User: How can a small protein hold a surface that mixes exposed strand backbone, greasy side chains and charges? My target is an Lrp/AsnC family transcriptional regulator, and I have a 91-residue minibinder.

Target: MLDDLDRRILRHLQSDPDQPVARVAKAAGVPVATCYKRLDRMQAMGALRGTRAVIDWRALGYAVQVSLRISLDKTDPRAFDEFIVAARAVPEVTEIQTFLGRVDVRLEVIARTMPHYQEIYRDRILSLPHIADIEALMHVAAIKDSESLPL

Starting binder: SEEEERERVYSRLEGVKITLLDAERARTDPEAFRRYVRLILRARNGKDLSDEELERVIEARREEWAAIFQYVYLLLLDEYEWRKRKRRARR

Here is the predicted structure of the unmutated complex.
Amino acid sequence: MLDDLDRRILRHLQSDPDQPVARVAKAAGVPVATCYKRLDRMQAMGALRGTRAVIDWRALGYAVQVSLRISLDKTDPRAFDEFIVAARAVPEVTEIQTFLGRVDVRLEVIARTMPHYQEIYRDRILSLPHIADIEALMHVAAIKDSESLPL
Amino acid sequence: SEEEERERVYSRLEGVKITLLDAERARTDPEAFRRYVRLILRARNGKDLSDEELERVIEARREEWAAIFQYVYLLLLDEYEWRKRKRRARR
């Protein structure tokens, strides 16, 4: 159960996770020892799961982005779980979102080049289990970068 | 028919629907190529290009656009063959 103090601590931590705990404590209005104790408790209970770097994948040389809207064949009751487990294993899939409706899952896929995307699509995406239908929404990022005209 | 099934396989490039047939025409017919480039840029930019602007884009980036349509065509062929295998497996 997270209380109001826990929420204040998390609010300040989320805005700058690299700041010293002493600064978080000051911003939350509590002694540093209290702040450490609350953070330890939140980590132990699983409420605070960690931090991670957020990296712009375009800076790593990825020029292709495709959004896939997928409907699953749910006659097998395990279809959703098996699809998600398999999709999580694809490194180039950067987002997985689920929906209520005709589309069941959206995947975001990045690739360095169109040939790289073709390999991912053929070998990793089309091999995912239980796909009933796919719609690909492609962004033409390489042309955006090189044109920049106010046409 | 097989032609109708090919038309059901498509991708959206900047929101523009590109079927297998569209991609094939963009690869082989210069006028179709121009038309699809214009449509995609219009969709992205929110404004139509003049003929002069379109020519400048094509002259500067012809190989990039040609590669896009080539790989979209290959992707849609892969998807078409995948759908055919699925239909046969269900029978």

Expert: Backbone needs hydrogen-bond partners, nonpolar groups need cover, and charges favor their opposites. The binder's first strand pairs with target A136 and M138, while its fourth helix lies along target M114 to R122 and reaches D133. All structures and outcomes here are computed predictions, untested by experiment.

User: I only have budget for mutants that improve binding. Does L49V qualify?

Expert: It doesn't; predicted binding goes down. L49, in a binder loop, rests against target L151. Valine is shorter and may not reach it, though the mutant has no reliable bound structure to confirm that.

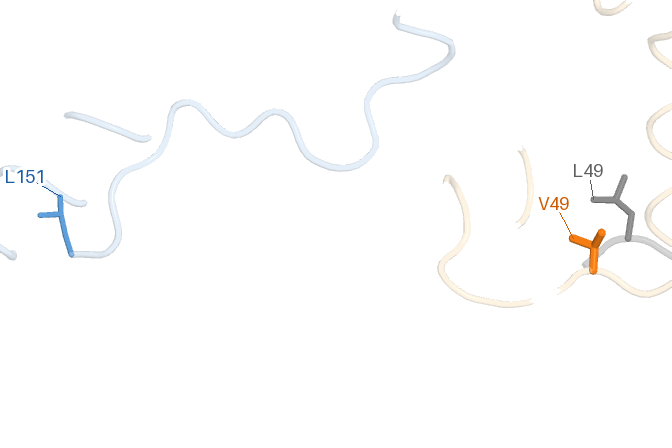
L49V beside target L151, with the old side chain gray, the new one orange and target residues blue. These views use one predicted model apiece and draw its polar contacts as dashes; some don't hold up in repeat predictions, and the text doesn't count them.

User: How does S11P with K47R fare against the parent sequence?

Expert: It fares far worse in the predictions. Binder S11 in the strand grazes target A136, and K47 in the third helix grazes target L151. The mutant's placement is uncertain. Proline lacks a backbone NH and could distort the strand, but this pair doesn't separate the replacements.

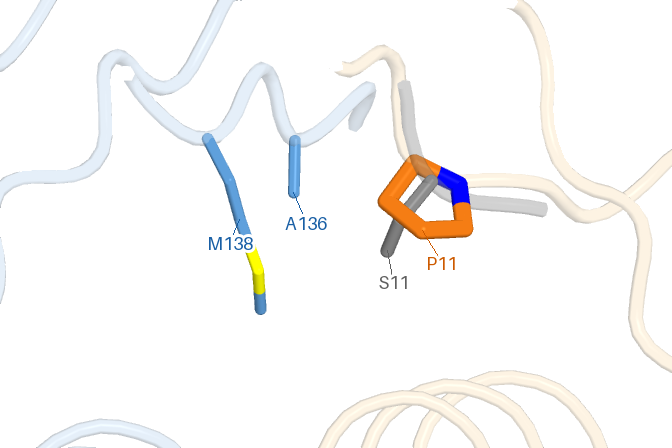
S11P near target A136 and M138.

User: Give me a call on N45M plus Y71M: keep, cut, or indifferent?

Expert: Cut; modelled binding worsens sharply. Binder N45 in the third helix only brushes target L151, whereas Y71 in the fourth lies against target M114 and P115. No convincing complex emerges, perhaps because flexible methionine substitutes poorly for a broad ring.

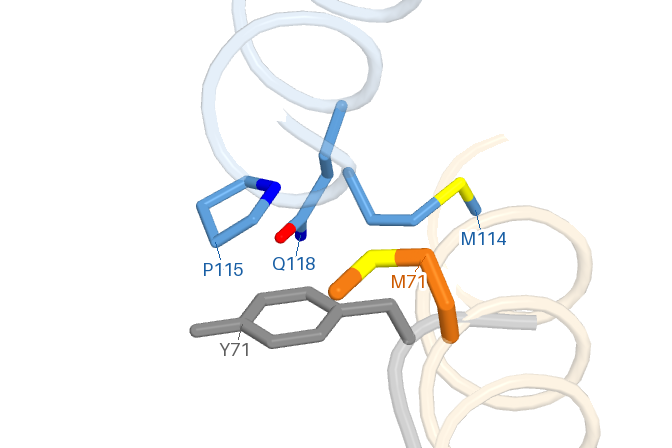
Y71M near target M114, P115 and Q118.

User: Should L41Y, K47V and Y71M together go into affinity maturation?

Expert: No; they are predicted to undermine binding severely, leaving no dependable arrangement. Binder L41, in the third helix, has no lasting target contact, and K47 has little. Losing the Y71 ring is again a suspect, although Y71M is not isolated.

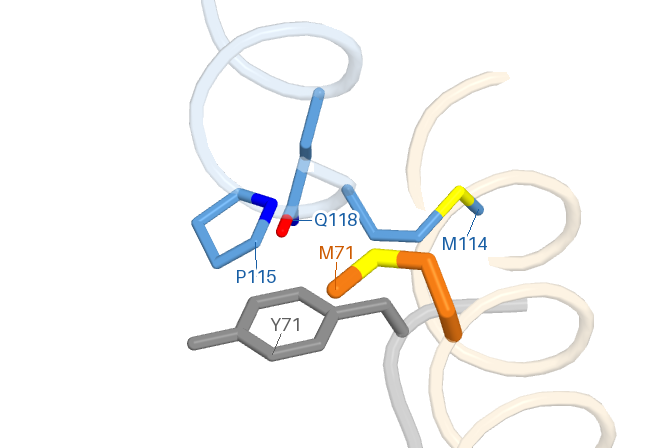
Y71M with target M114, P115 and Q118.

User: Suppose E7R, R12V and R61E are introduced. What happens to binding?

Expert: It is predicted to improve greatly, and this becomes the parent sequence. In the binder's strand, V12 gives up arginine's salt bridge to target E135 but keeps the backbone hydrogen bonds to A136 and M138 and the packing against L137. Binder E14 gains contact with target H139. Valine favors strands, so it may steady the pairing. Position 7 in the first helix has no steady contact either way, and position 61 in the fourth loses a faint one with target S146. No single replacement can take the credit.

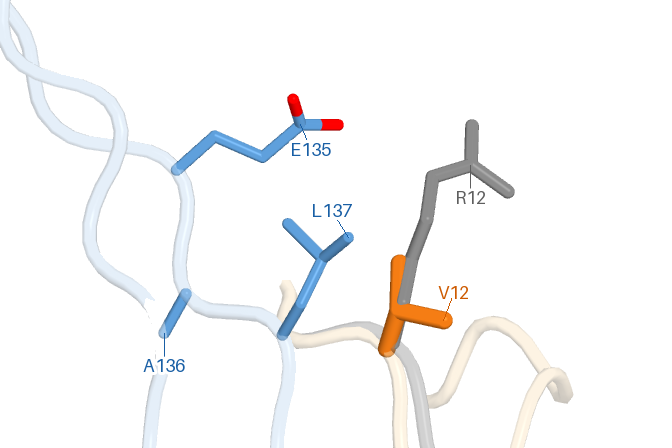
R12V beside target E135, A136 and L137.

User: For my report, what is the expected effect of Y71P, D78L and R83K?

Expert: They are expected to diminish binding greatly. In the parent sequence, D78 hydrogen-bonds to target Q118 and leans on R122, while R83 forms a salt bridge with target D133 and bonds to the I134 backbone. The new contacts are uncertain, but leucine cannot make that side-chain bond, lysine has less reach, and proline probably disturbs the helix.

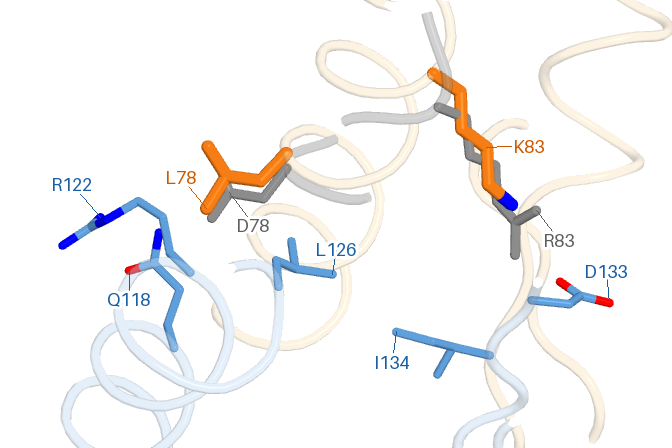
D78L and R83K overlaid on the parent's pose, with target Q118, R122, D133 and I134.

User: Does V72A with L74K and L75F earn a place in my budget?

Expert: It doesn't; computed binding falls steeply, with no settled complex. On the binder's fourth helix, V72 skims target M114 and M138, L74 meets Q118, and L75 nestles among Y117, Q118, Y121 and M138. Phenylalanine may crowd that recess, while the other replacements reduce nonpolar character.

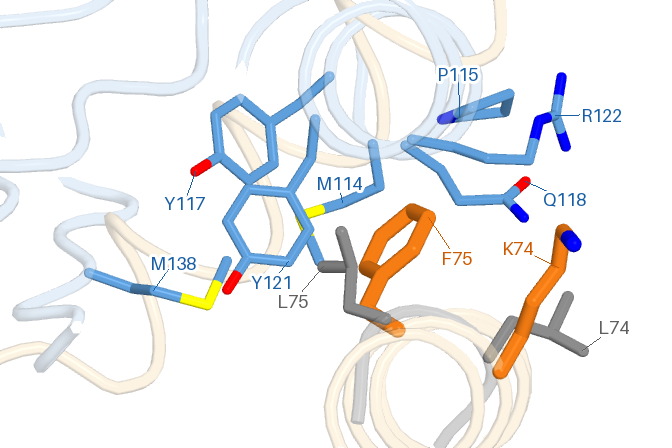
L75F and L74K overlaid on the parent's pose, with target Y117, Q118, Y121 and M138.

User: How does S11Y, L75W and K86M compare with the parent sequence?

Expert: It is predicted to fare far worse. Binder S11 now sits against target A136 and M138, and K86 hydrogen-bonds to the backbone of target I131 and A132. The mutant cannot be placed reliably. Large rings at 11 and 75 may not fit, and methionine lacks lysine's donor group.

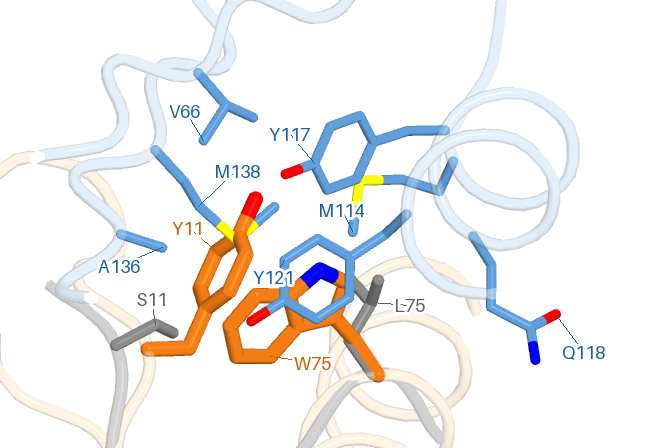
L75W and S11Y overlaid on the parent's pose, with target Y117, Y121, A136 and M138.

User: Keep, cut, or indifferent on Y71F, L75R and E79L?

Expert: Cut; predicted binding is much weaker, and the bound geometry is unresolved. Arginine would bring charge into the recess that binder L75 fills, and E79L removes the group that hydrogen-bonds to target Y121. Either could matter, so the milder Y71F cannot be judged.

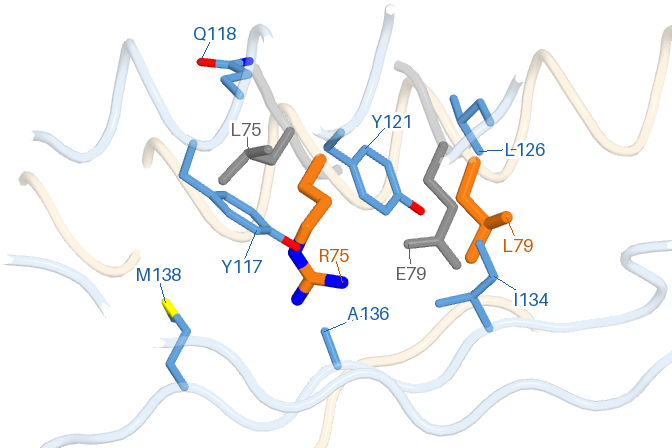
L75R and E79L near target Y117, Q118 and Y121.

User: Should S11F, L13W and W82Y go into the maturation round?

Expert: No; they badly undermine modelled binding. Binder W82 covers target L126 and I131 and hydrogen-bonds to the L126 backbone, a combination tyrosine may not reproduce. The strand also takes on bulky rings at S11 and at L13, which lightly touches target M138 and V140. Without a trustworthy complex, the cause stays open.

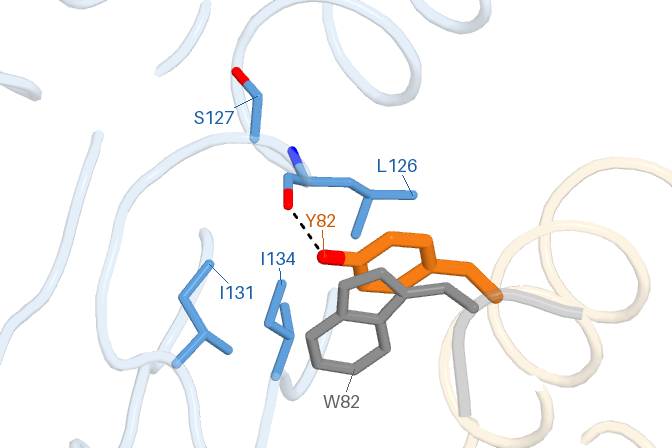
W82Y near target L126, S127, I131 and I134.

User: Suppose L75I is introduced alone. What happens?

Expert: Binding is expected to improve, and L75I joins the parent sequence. Isoleucine keeps the contacts with target Y117, Q118 and Y121 but loses M138, while binder E79 now packs against Y121 as well as bonding to it. With size and nonpolar character unchanged, the benefit probably comes from shape, since isoleucine branches closer to the backbone.

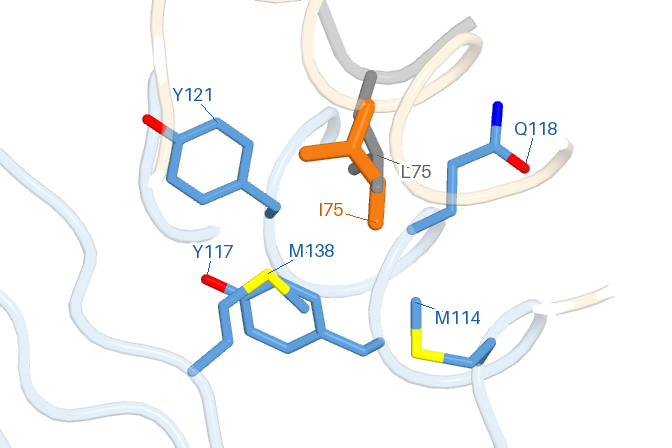
L75I among target Y117, Q118, Y121 and M138.

User: Briefly, what is the expected effect of E14Q, K47L and Y71V?

Expert: They are expected to diminish binding greatly. Q14, in the loop after the binder's strand, keeps its bonds to the backbone of target M138 and V140 but loses the H139 hydrogen bond and I143 contact. Binder D78 also loses its bond to target Q118. Position 47 has no steady contact before or after. V71 still meets target M114 and P115, though perhaps covering them less well than tyrosine.

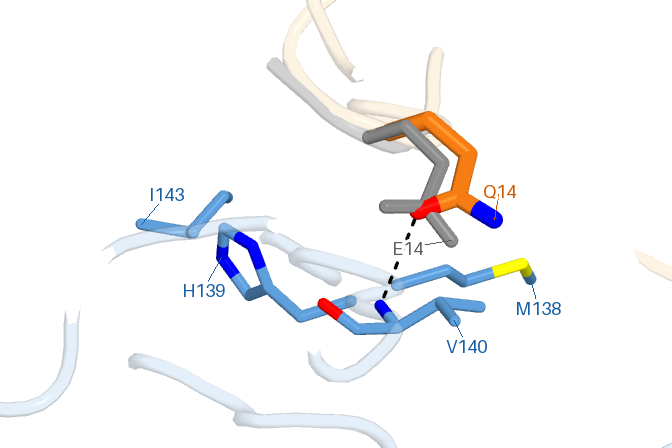
E14Q beside target M138, H139, V140 and I143.

User: Does L13V with E14N and L74Y qualify for my budget?

Expert: It doesn't; predicted binding is about flat, so the parent sequence stays. V13 loosens contact with target M138, N14 keeps the backbone bonds but loses the hydrogen bond to target H139, and Y74 still meets target Q118. New contacts from binder E64, W65 and I68 to target I143, A142 and M114, respectively, may compensate. The H139 bond therefore seems dispensable here.

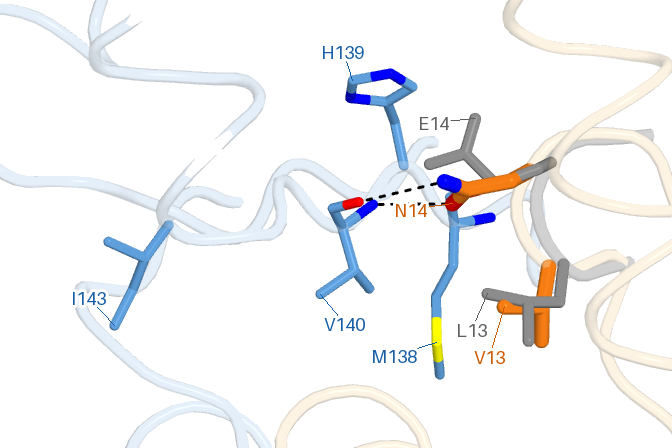
E14N and L13V beside target M138, H139, V140 and I143.

User: How does S11L with K47R fare?

Expert: It fares better in the predictions, and both replacements carry forward. Leucine settles against target A136, which serine only grazes, and binder E61, W65 and I68 gain contacts with target I143, V140 and M114, respectively. Position 47 still has no steady contact, making leucine the likelier contributor. K47R also accompanies S11P earlier, which points to proline as the problem there, although the parent sequences differ.

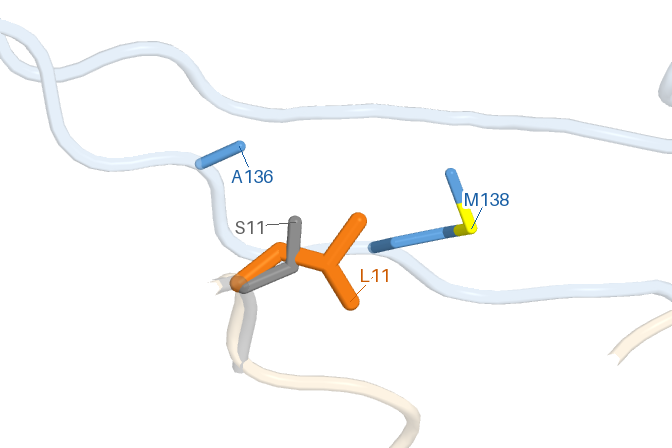
S11L beside target A136 and M138.

User: What is your call on L13Q plus E14A?

Expert: Cut; computed binding worsens sharply. Q13 still lies against target M138. A14 touches target V140 but loses glutamate's hydrogen bonds, including the backbone pairing with M138. The contacts just gained by binder E61, W65 and I68 also vanish. Alanine has the same backbone groups, so the lost pairing suggests that this end of the strand shifts.

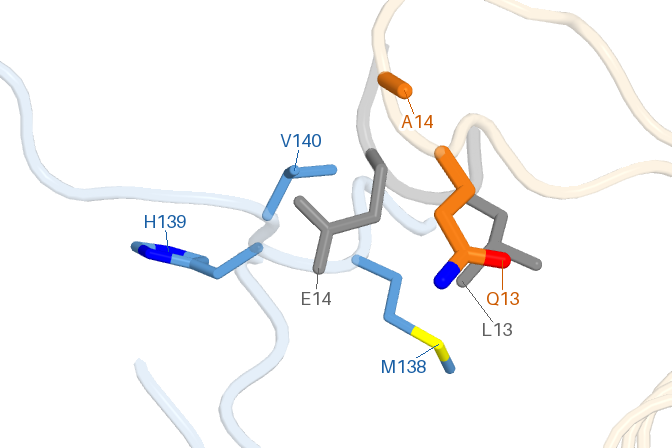
E14A and L13Q beside target M138, H139 and V140.

User: Which design is best overall, and what does this target want?

Expert: The best carries E7R, S11L, R12V, K47R, R61E and L75I. It has a confidently modelled interface and is predicted to bind far better than the start.

Final binder: SEEEERRRVYLVLEGVKITLLDAERARTDPEAFRRYVRLILRARNGRDLSDEELERVIEAEREEWAAIFQYVYLILLDEYEWRKRKRRARR

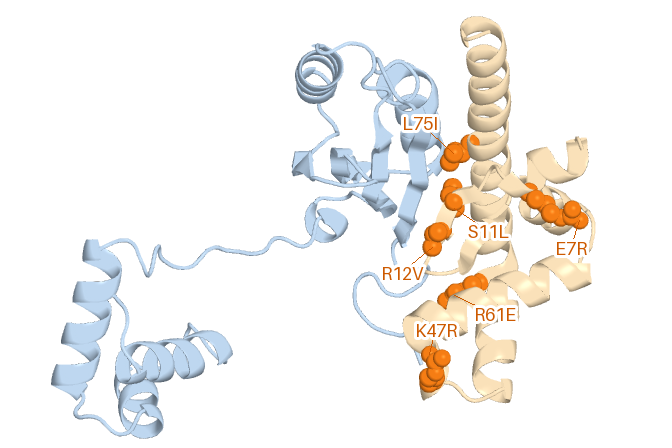
The final complex, with the target pale blue, the binder pale orange and side chains that differ from the start as orange spheres.

The predictions favor a binder strand paired with target A136 and M138, carrying moderate nonpolar side chains: L11, V12 and L13. Position 14 seems to need a polar residue that preserves the bonds to the target's M138 and V140 backbone.

On the binder's fourth helix, they favor Y71 over target M114 and P115, and compact I75 against target Y117, Q118 and Y121. Binder D78 and E79 hydrogen-bond to target Q118 and Y121, and W82 covers target L126 and I131. The helix ends in positive side chains, with R83 and R90 pairing with target D133 and D73, and K86 bonding to target backbone.

They disfavor proline in the strand or helix, large rings at binder positions 11 and 75, charge at 75, and stripping the helix of Y71 or its polar contacts. Those cautions are inferred from combined replacements; only the predicted gain from L75I and loss from L49V rest on single changes.